# Reading a nanobody interface on a tetratricopeptide repeat protein

A tryptophan sits on one of the target's helices, with acidic side chains and arginines for neighbours. The target is a tetratricopeptide repeat protein from Acidobacteriota, possibly a single domain of it, and the binder is a 120-residue nanobody. Every structure and binding change here comes from a computational model, not from observation.

Target sequence: MFELKRLSMSAIPAALARAERYRLLNEPEEAQSICEDILHVDPSNRDAIVTLILALTDAFPRGAGNAVSRAQEYVAKLGSEYERSYYAGIVAERRARALLDRGGPGRALPAGDWLREAMRAFERAEAVKPVDNDDALLRWNACVRLFQHHPELMVTDEERTAPLMLE

Starting nanobody: EVQLVESGGGLVQAGGSLRLSCAASGFTISNSFMYWYRQAPGKEREWVAAIYLKGDTSYADSVKGRFTISRDNSKNTVYLQMNSLKPEDTAVYYCNVRDYSDDDDFNDYWGQGTQVTVSS

The two are predicted to dock like this:
Amino acid sequence: MFELKRLSMSAIPAALARAERYRLLNEPEEAQSICEDILHVDPSNRDAIVTLILALTDAFPRGAGNAVSRAQEYVAKLGSEYERSYYAGIVAERRARALLDRGGPGRALPAGDWLREAMRAFERAEAVKPVDNDDALLRWNACVRLFQHHPELMVTDEERTAPLMLE
Amino acid sequence: EVQLVESGGGLVQAGGSLRLSCAASGFTISNSFMYWYRQAPGKEREWVAAIYLKGDTSYADSVKGRFTISRDNSKNTVYLQMNSLKPEDTAVYYCNVRDYSDDDDFNDYWGQGTQVTVSS
């Protein structure tokens, strides 16, 4: 049977650059594969963990299996409270956007809840942010604008009433 | 196969307490938002409570301070502790999960419900 080969440590910077290029080409599965090879030989490589999280979130619109759970697991591996909070927010926001893009009955409620989860995460990141880093503020504002453009996500208690679903 | 099985309903006098359980199978509740709804006879199903990934909770105004949603991830079970029950709490109570899987099909699921009856 075929077996995976180990990436050389000196090739990591070039491999990371290729993974980022595959994301820009809208080929996130290729970016994921490269990041996995990096992490196999350098398990704490922060840039590879971040790139892998982002590539997994790129797969959300395609419904690529357990991408949300995998992204959450890699967020937990980030070393700082700021990064864990910020990227937890990114994962939640991108899940909300993927649900909105699919549309259809019953997706507005979970999309709104994911977006609120994202906003809570960005608030946590803001509380522990590095000096002069407003990245979490920028994402918070993006979430607010998404609510403004999608008023169906702003639900009252009465509006949380779900229609009966046939299963 | 996903299943949600509610239990713990019954008849109780006003002012009393009940604890509802929702046992989940076919998915892991720790990665999902979980909800309780209720439906009184002749009325639309209404939202009661939610529990989110980091343990944050939210409640309908009509139940705040009286009901508490919680989960036990080791038992894959969600609970609704209902205190200070009133006759207007009489309903079938349903457990609900949405987006329990990240595939691209519809993944909204409901249990069959458990009856709660509060006598005056």

Numbering runs sequentially along each chain, with no antibody scheme. Each step makes substitutions in the baseline, the best design up to that point, and is compared with it.

## The CDR3 loop and the CDR2 tyrosine

Step 1. Binder D102, in CDR3, hydrogen-bonds to the backbone of target N66, A67 and V68. Should we worry that D102A wrecks binding?

Prediction: no, it leaves binding about the same, and the baseline stays. Alanine loses those bonds but still touches V68, while binder F106 gains contact with target P110, which may compensate.

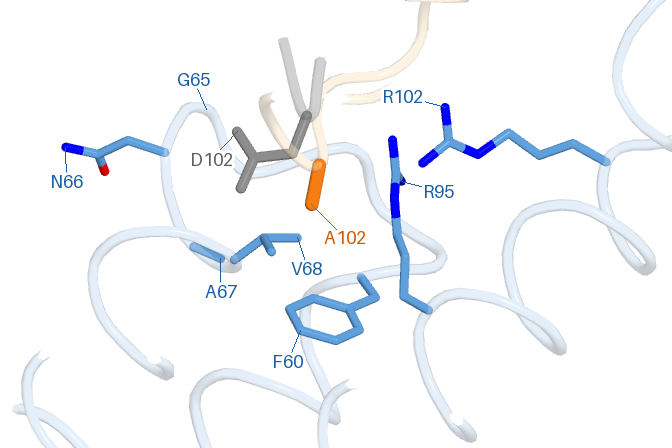
D102A near target N66, A67 and V68, with the old side chain gray, the new one orange and target residues blue. Here and below, any dashes link polar atoms that lie close in one sampled model; the text follows the consensus of the predictions, so the two can differ.

Step 2. Binder Y52, in CDR2, rests against target D113 and R120. In CDR3, R98 grazes target L109 and A162, and Y109 has no steady partner. Before we order Y52F, R98G and Y109R together, do they hurt binding?

Prediction: yes, binding suffers. The model cannot place this variant reliably, so neither contacts nor blame can be assigned.

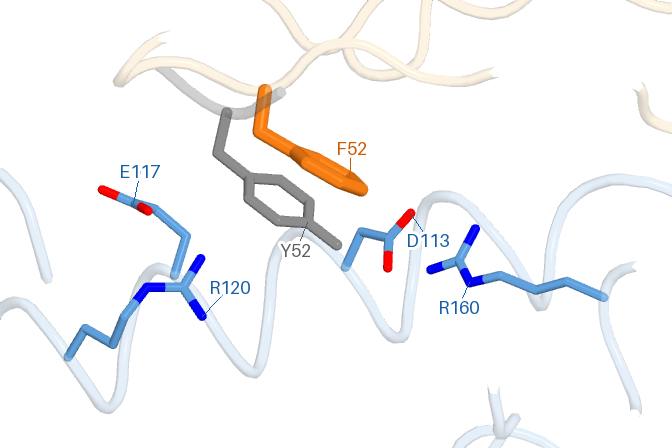
Y52F with target D113, E117, R120 and R160.

Step 3. Y52R alone replaces the ring lying against target D113 and R120. Is this variant worse than the baseline?

Prediction: yes, worse, again without a trustworthy pose. A positive charge beside R120 may be unwelcome, or the tyrosine itself may be needed.

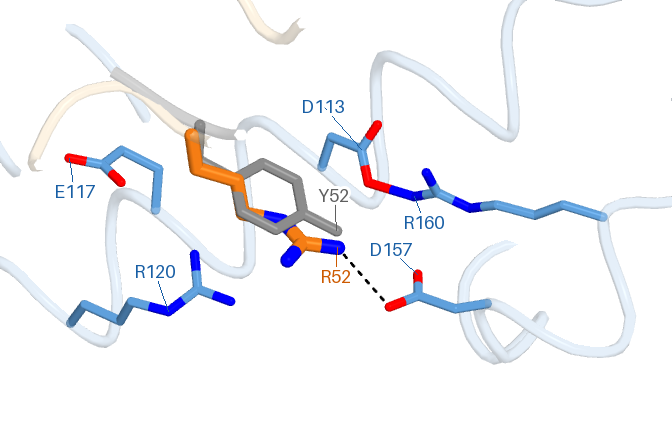
Y52R with target D113, R120 and D157.

## Further along CDR3

Step 4. Binder D105 grazes target R107, and F106 brushes target P105, G106 and R107. Are D105K and F106D together a cause for worry?

Prediction: no, they should enhance binding, and both enter the baseline. K105 still only grazes R107, D106 has no steady partner, and binder D102 gains contact with target G65. These contacts explain little, though the loop may settle differently.

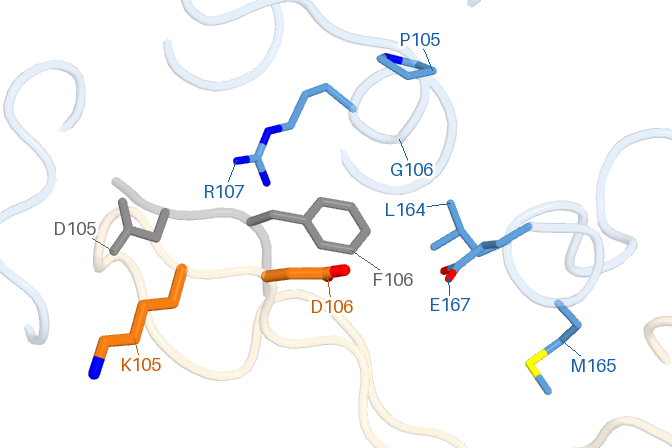
D105K and F106D near target P105, G106 and R107.

Step 5. Binder S101 hydrogen-bonds to the backbone of target G65. Would ordering S101K cost us binding?

Prediction: yes, heavily. Lysine merely brushes target G65 and R95, and binder Y37 loses its bond to the backbone of target R160. A long, positive side chain probably cannot replace serine's short-range bond, especially near an arginine.

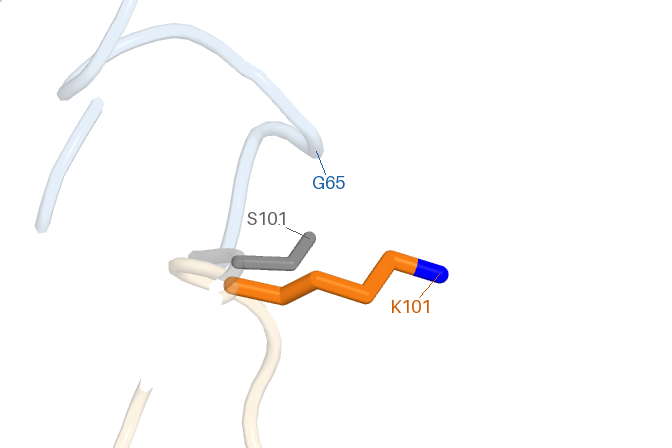
S101K beside target G65.

Step 6. S101Y gives the same G65-bonded position a ring with a hydroxyl. Does it bind less well than the baseline?

Prediction: yes, it is worse. Tyrosine skims target G65, N66, V68, S69 and R95 without the hydrogen bond, and binder Y37 again loses its bond to target R160. Both replacements suggest that this spot suits a small polar residue.

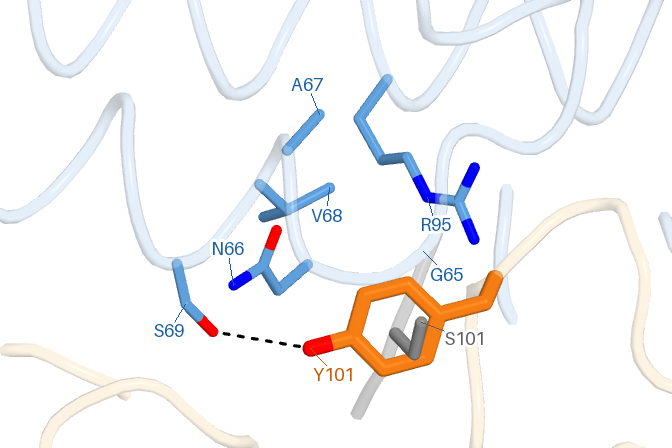
S101Y near target G65, N66, S69 and R95, with the old binder laid onto the new pose.

## CDR1 and the neighbouring loops

Step 7. Binder N31, in CDR1, touches target Q72. Might N31Y spoil binding?

Prediction: no, it should improve it, and Y31 joins the baseline. The ring lies across target S69, Q72 and E73. It probably helps by covering more of this polar helix surface than asparagine can reach.

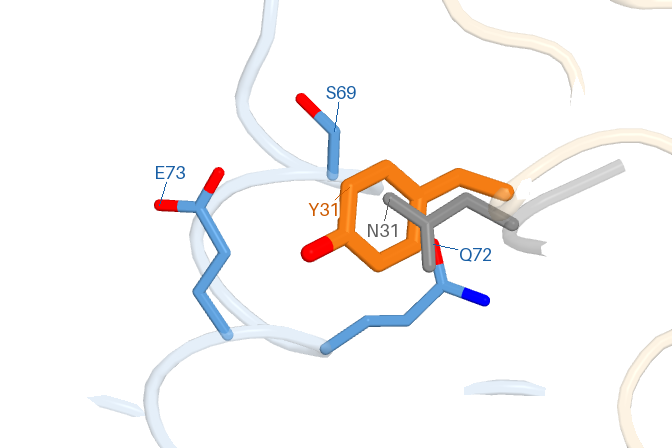
N31Y against target S69, Q72 and E73.

Step 8. Binder L53, in CDR2, leans on target W114 and E117. Binder D99, in CDR3, forms a salt bridge with target R95, touches target L99 and hydrogen-bonds to W114, while K105 grazes target R107. If we order L53I, D99N and the reversal K105D, does binding suffer?

Prediction: yes, it does. I53 keeps leucine's partners, and D105 grazes R107. N99 hydrogen-bonds to R95 and touches target P110, but leaves W114. Losing the salt bridge could matter, but no substitution is isolated.

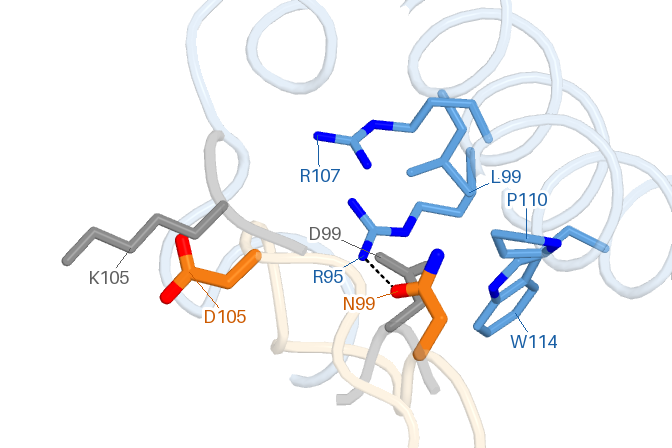
D99N and K105D with target R95, L99, R107, P110 and W114.

Step 9. Binder Y31 covers target S69, Q72 and E73, while binder D102 nestles along target G65 to V68, bonding to the backbone. Is a variant with Y31N and D102L worse than the baseline?

Prediction: yes, far worse. N31 reaches only Q72, and L102 meets target F60, V68, L99 and R102. The pose moves, and binder D99 loses its bond to target W114. Giving up Y31 probably costs something, and leucine's bulk may disturb a spot that tolerated alanine.

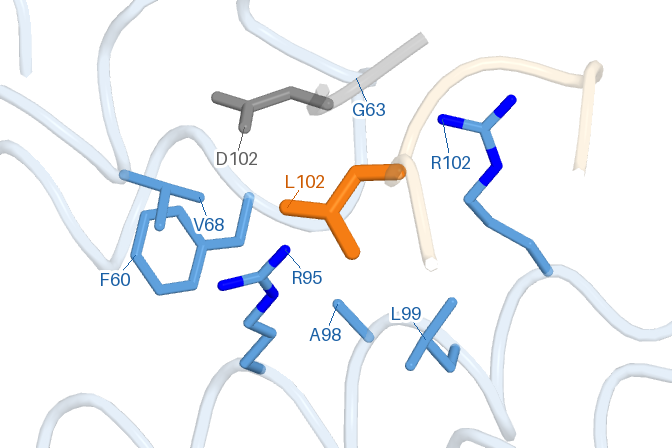
D102L among target F60, V68, L99 and R102.

Step 10. Binder Y52 touches target R120, and K105 grazes target R107. Binder R98 now contacts target L109 and P110 and forms a salt bridge with D157, close to R160. Should Y52I, R98Q and K105I together worry us?

Prediction: yes, binding worsens greatly, and no reliable pose emerges. Removing both an aromatic contact and a salt bridge is a plausible cause, though their shares are unknown.

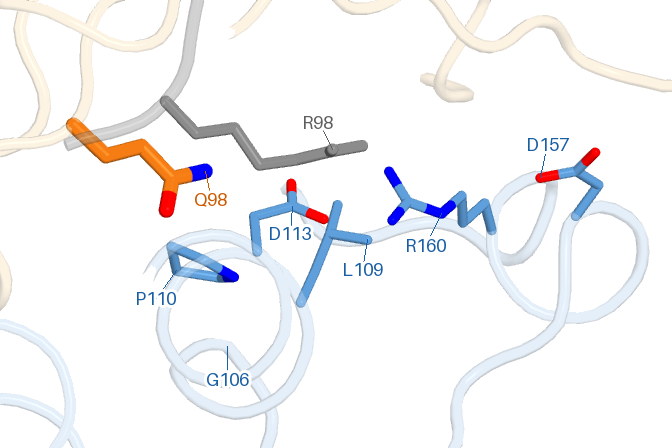
R98Q with target L109, P110, D157 and R160.

## Around the helix carrying W114

Step 11. Binder K54, in CDR2, lies against target R124, a like charge. Before K54I goes on the order sheet, does it hurt?

Prediction: yes, badly. Isoleucine loses R124 and only skims target E117. In this setting, the lost contact may outweigh any relief from repulsion.

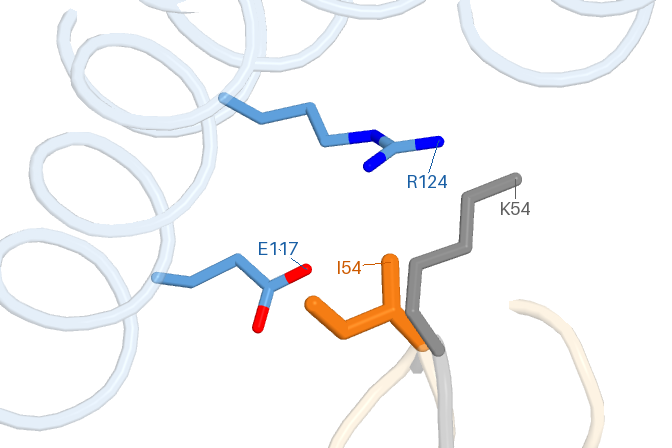
K54I with target E117 and R124.

Step 12. Binder L53 touches target W114 and E117, and binder D102 bonds to the backbone of target A67 and V68. Do L53F and D102Y make a poorer binder?

Prediction: yes, much poorer. F53 trades W114 for target Q72, and Y102 touches only target G65 and N66. Binder D99 also loses target R95, L99 and W114. Either ring may be too bulky for its position.

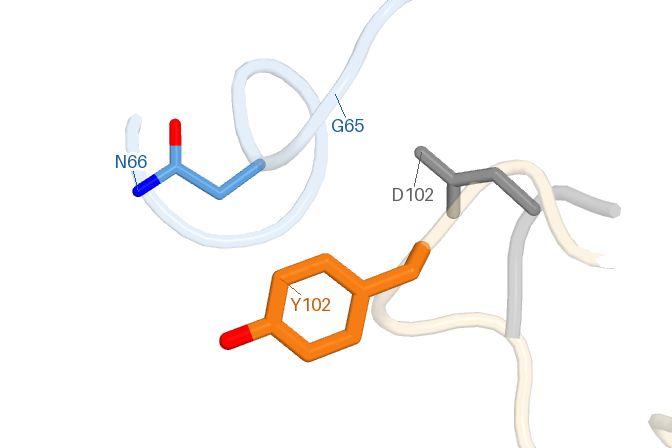
D102Y by target G65 and N66, with the old binder laid onto the new pose.

Step 13. L53I alone moves a branch in the binder side chain touching target W114 and E117. Could so small a change wreck binding?

Prediction: yes, binding is far worse. Isoleucine keeps W114 but loses E117. Branching nearer the backbone may fit this loop arrangement poorly, although one lost contact hardly explains so large a drop.

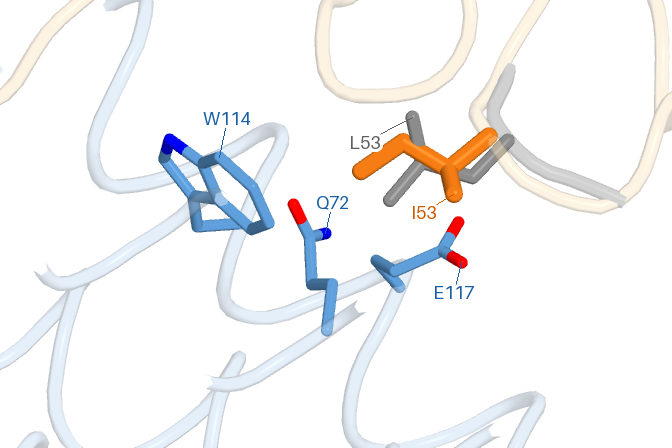
L53I with target Q72, W114 and E117.

Step 14. Binder D99 engages target R95, L99 and W114, and binder D103 shares a backbone hydrogen bond with target G63. Would ordering D99N with D103T set binding back?

Prediction: yes, it suffers. N99 touches target P110 and W114 and bonds to D113, while T103 has no steady partner. Binder Y35 loses its bond to D113, and binder D56 switches its salt bridge from target R120 to R124. The new contacts apparently fail to repay the losses.

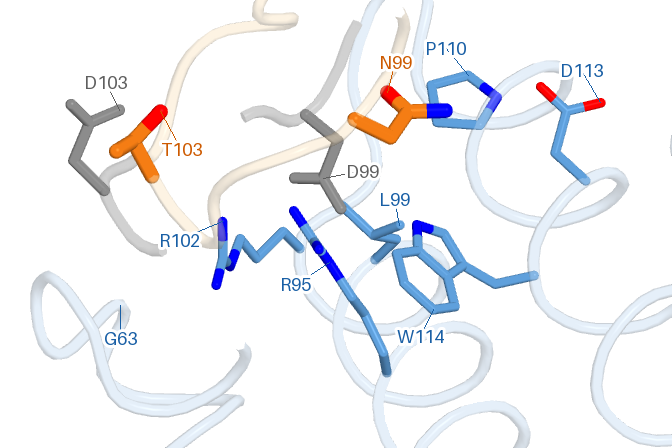
D99N and D103T with target G63, R95, P110, D113 and W114.

Step 15. Binder L53 rests on target W114 and E117, K54 on target R124, and D99 spans target R95, L99 and W114. Is the combination of L53I, K54I and D99N worse than the baseline?

Prediction: no, it is far better, and all three enter the baseline. The nanobody repositions. I53 touches both W114 and E117, and I54 settles against target E117, A121 and R124, with backbone hydrogen bonds to E117 and R124. N99 lies against W114 and bonds to it. Binder Y52 gains a hydrogen bond to target D157, and D56 a salt bridge with R124.

Each substitution lost ground earlier, alone or in other company, so the gain appears cooperative. Perhaps releasing the R95 salt bridge lets the isoleucines seat together on the helix.

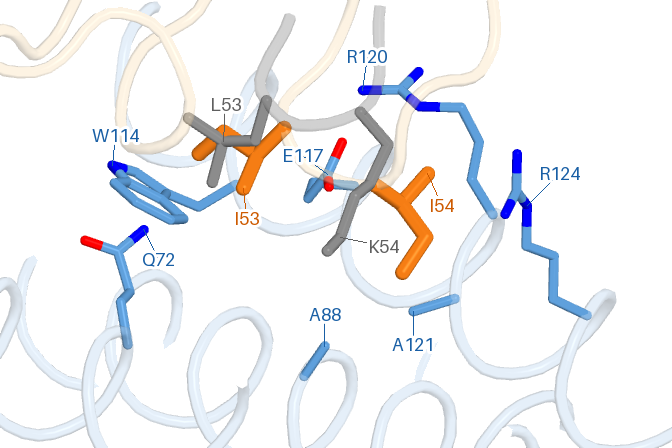
L53I and K54I against target W114, E117, A121 and R124.

Step 16. Binder A50, in CDR2, grazes target D157, while Y52 bonds to D157 and touches target R120. Should we fear for binding with A50N and Y52D?

Prediction: yes, it worsens sharply, with no dependable pose. Aspartate removes the ring and may repel D157, though A50N could also contribute.

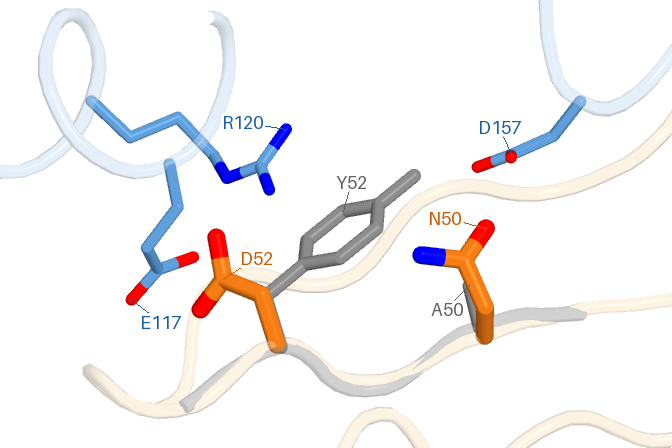
A50N and Y52D near target E117, R120 and D157, with the variant laid onto the earlier design's pose.

## The whole interface

The best design comes from step 15 and carries N31Y, L53I, K54I, D99N, D105K and F106D. It is predicted to bind far better than the start, with a confidently modelled interface.

Final nanobody: EVQLVESGGGLVQAGGSLRLSCAASGFTISYSFMYWYRQAPGKEREWVAAIYIIGDTSYADSVKGRFTISRDNSKNTVYLQMNSLKPEDTAVYYCNVRNYSDDDKDNDYWGQGTQVTVSS

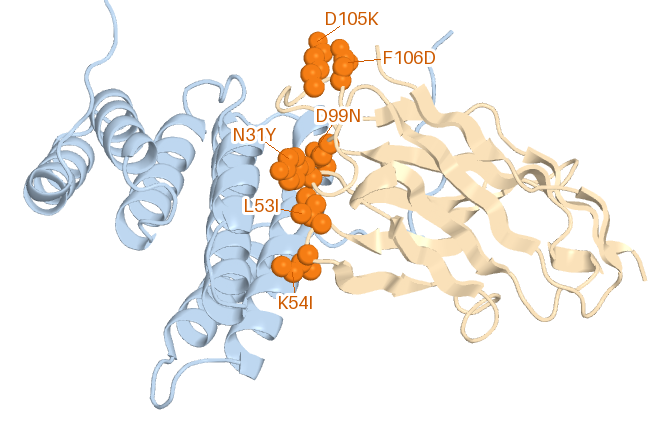
The final complex, with the target pale blue, the binder pale orange and side chains that differ from the start as orange spheres.

The predictions favor hydrophobic cover along the target helix from W114 to R124, supplied by binder F33, I53 and I54, with N99 bonding to W114. Take I53, I54 and N99 as a set, since either isoleucine alone is predicted to be costly. They also favor tyrosine at binder 31, over target Q72 and E73, and at 52, between target R120 and D157. Every variant replacing Y52 loses its reliable pose.

Around this core, the model pairs opposite charges: binder D56 with target R124, R98 with target D157, and D104 with target R102 and R107. None of these is tested alone, and K105 and D106 are favored only as a pair. Beside the target's G65 to S69 stretch, the predictions favor small side chains, with serine at binder 101 and aspartate at 102, where alanine is tolerated in the starting design. Avoid bulk at both positions.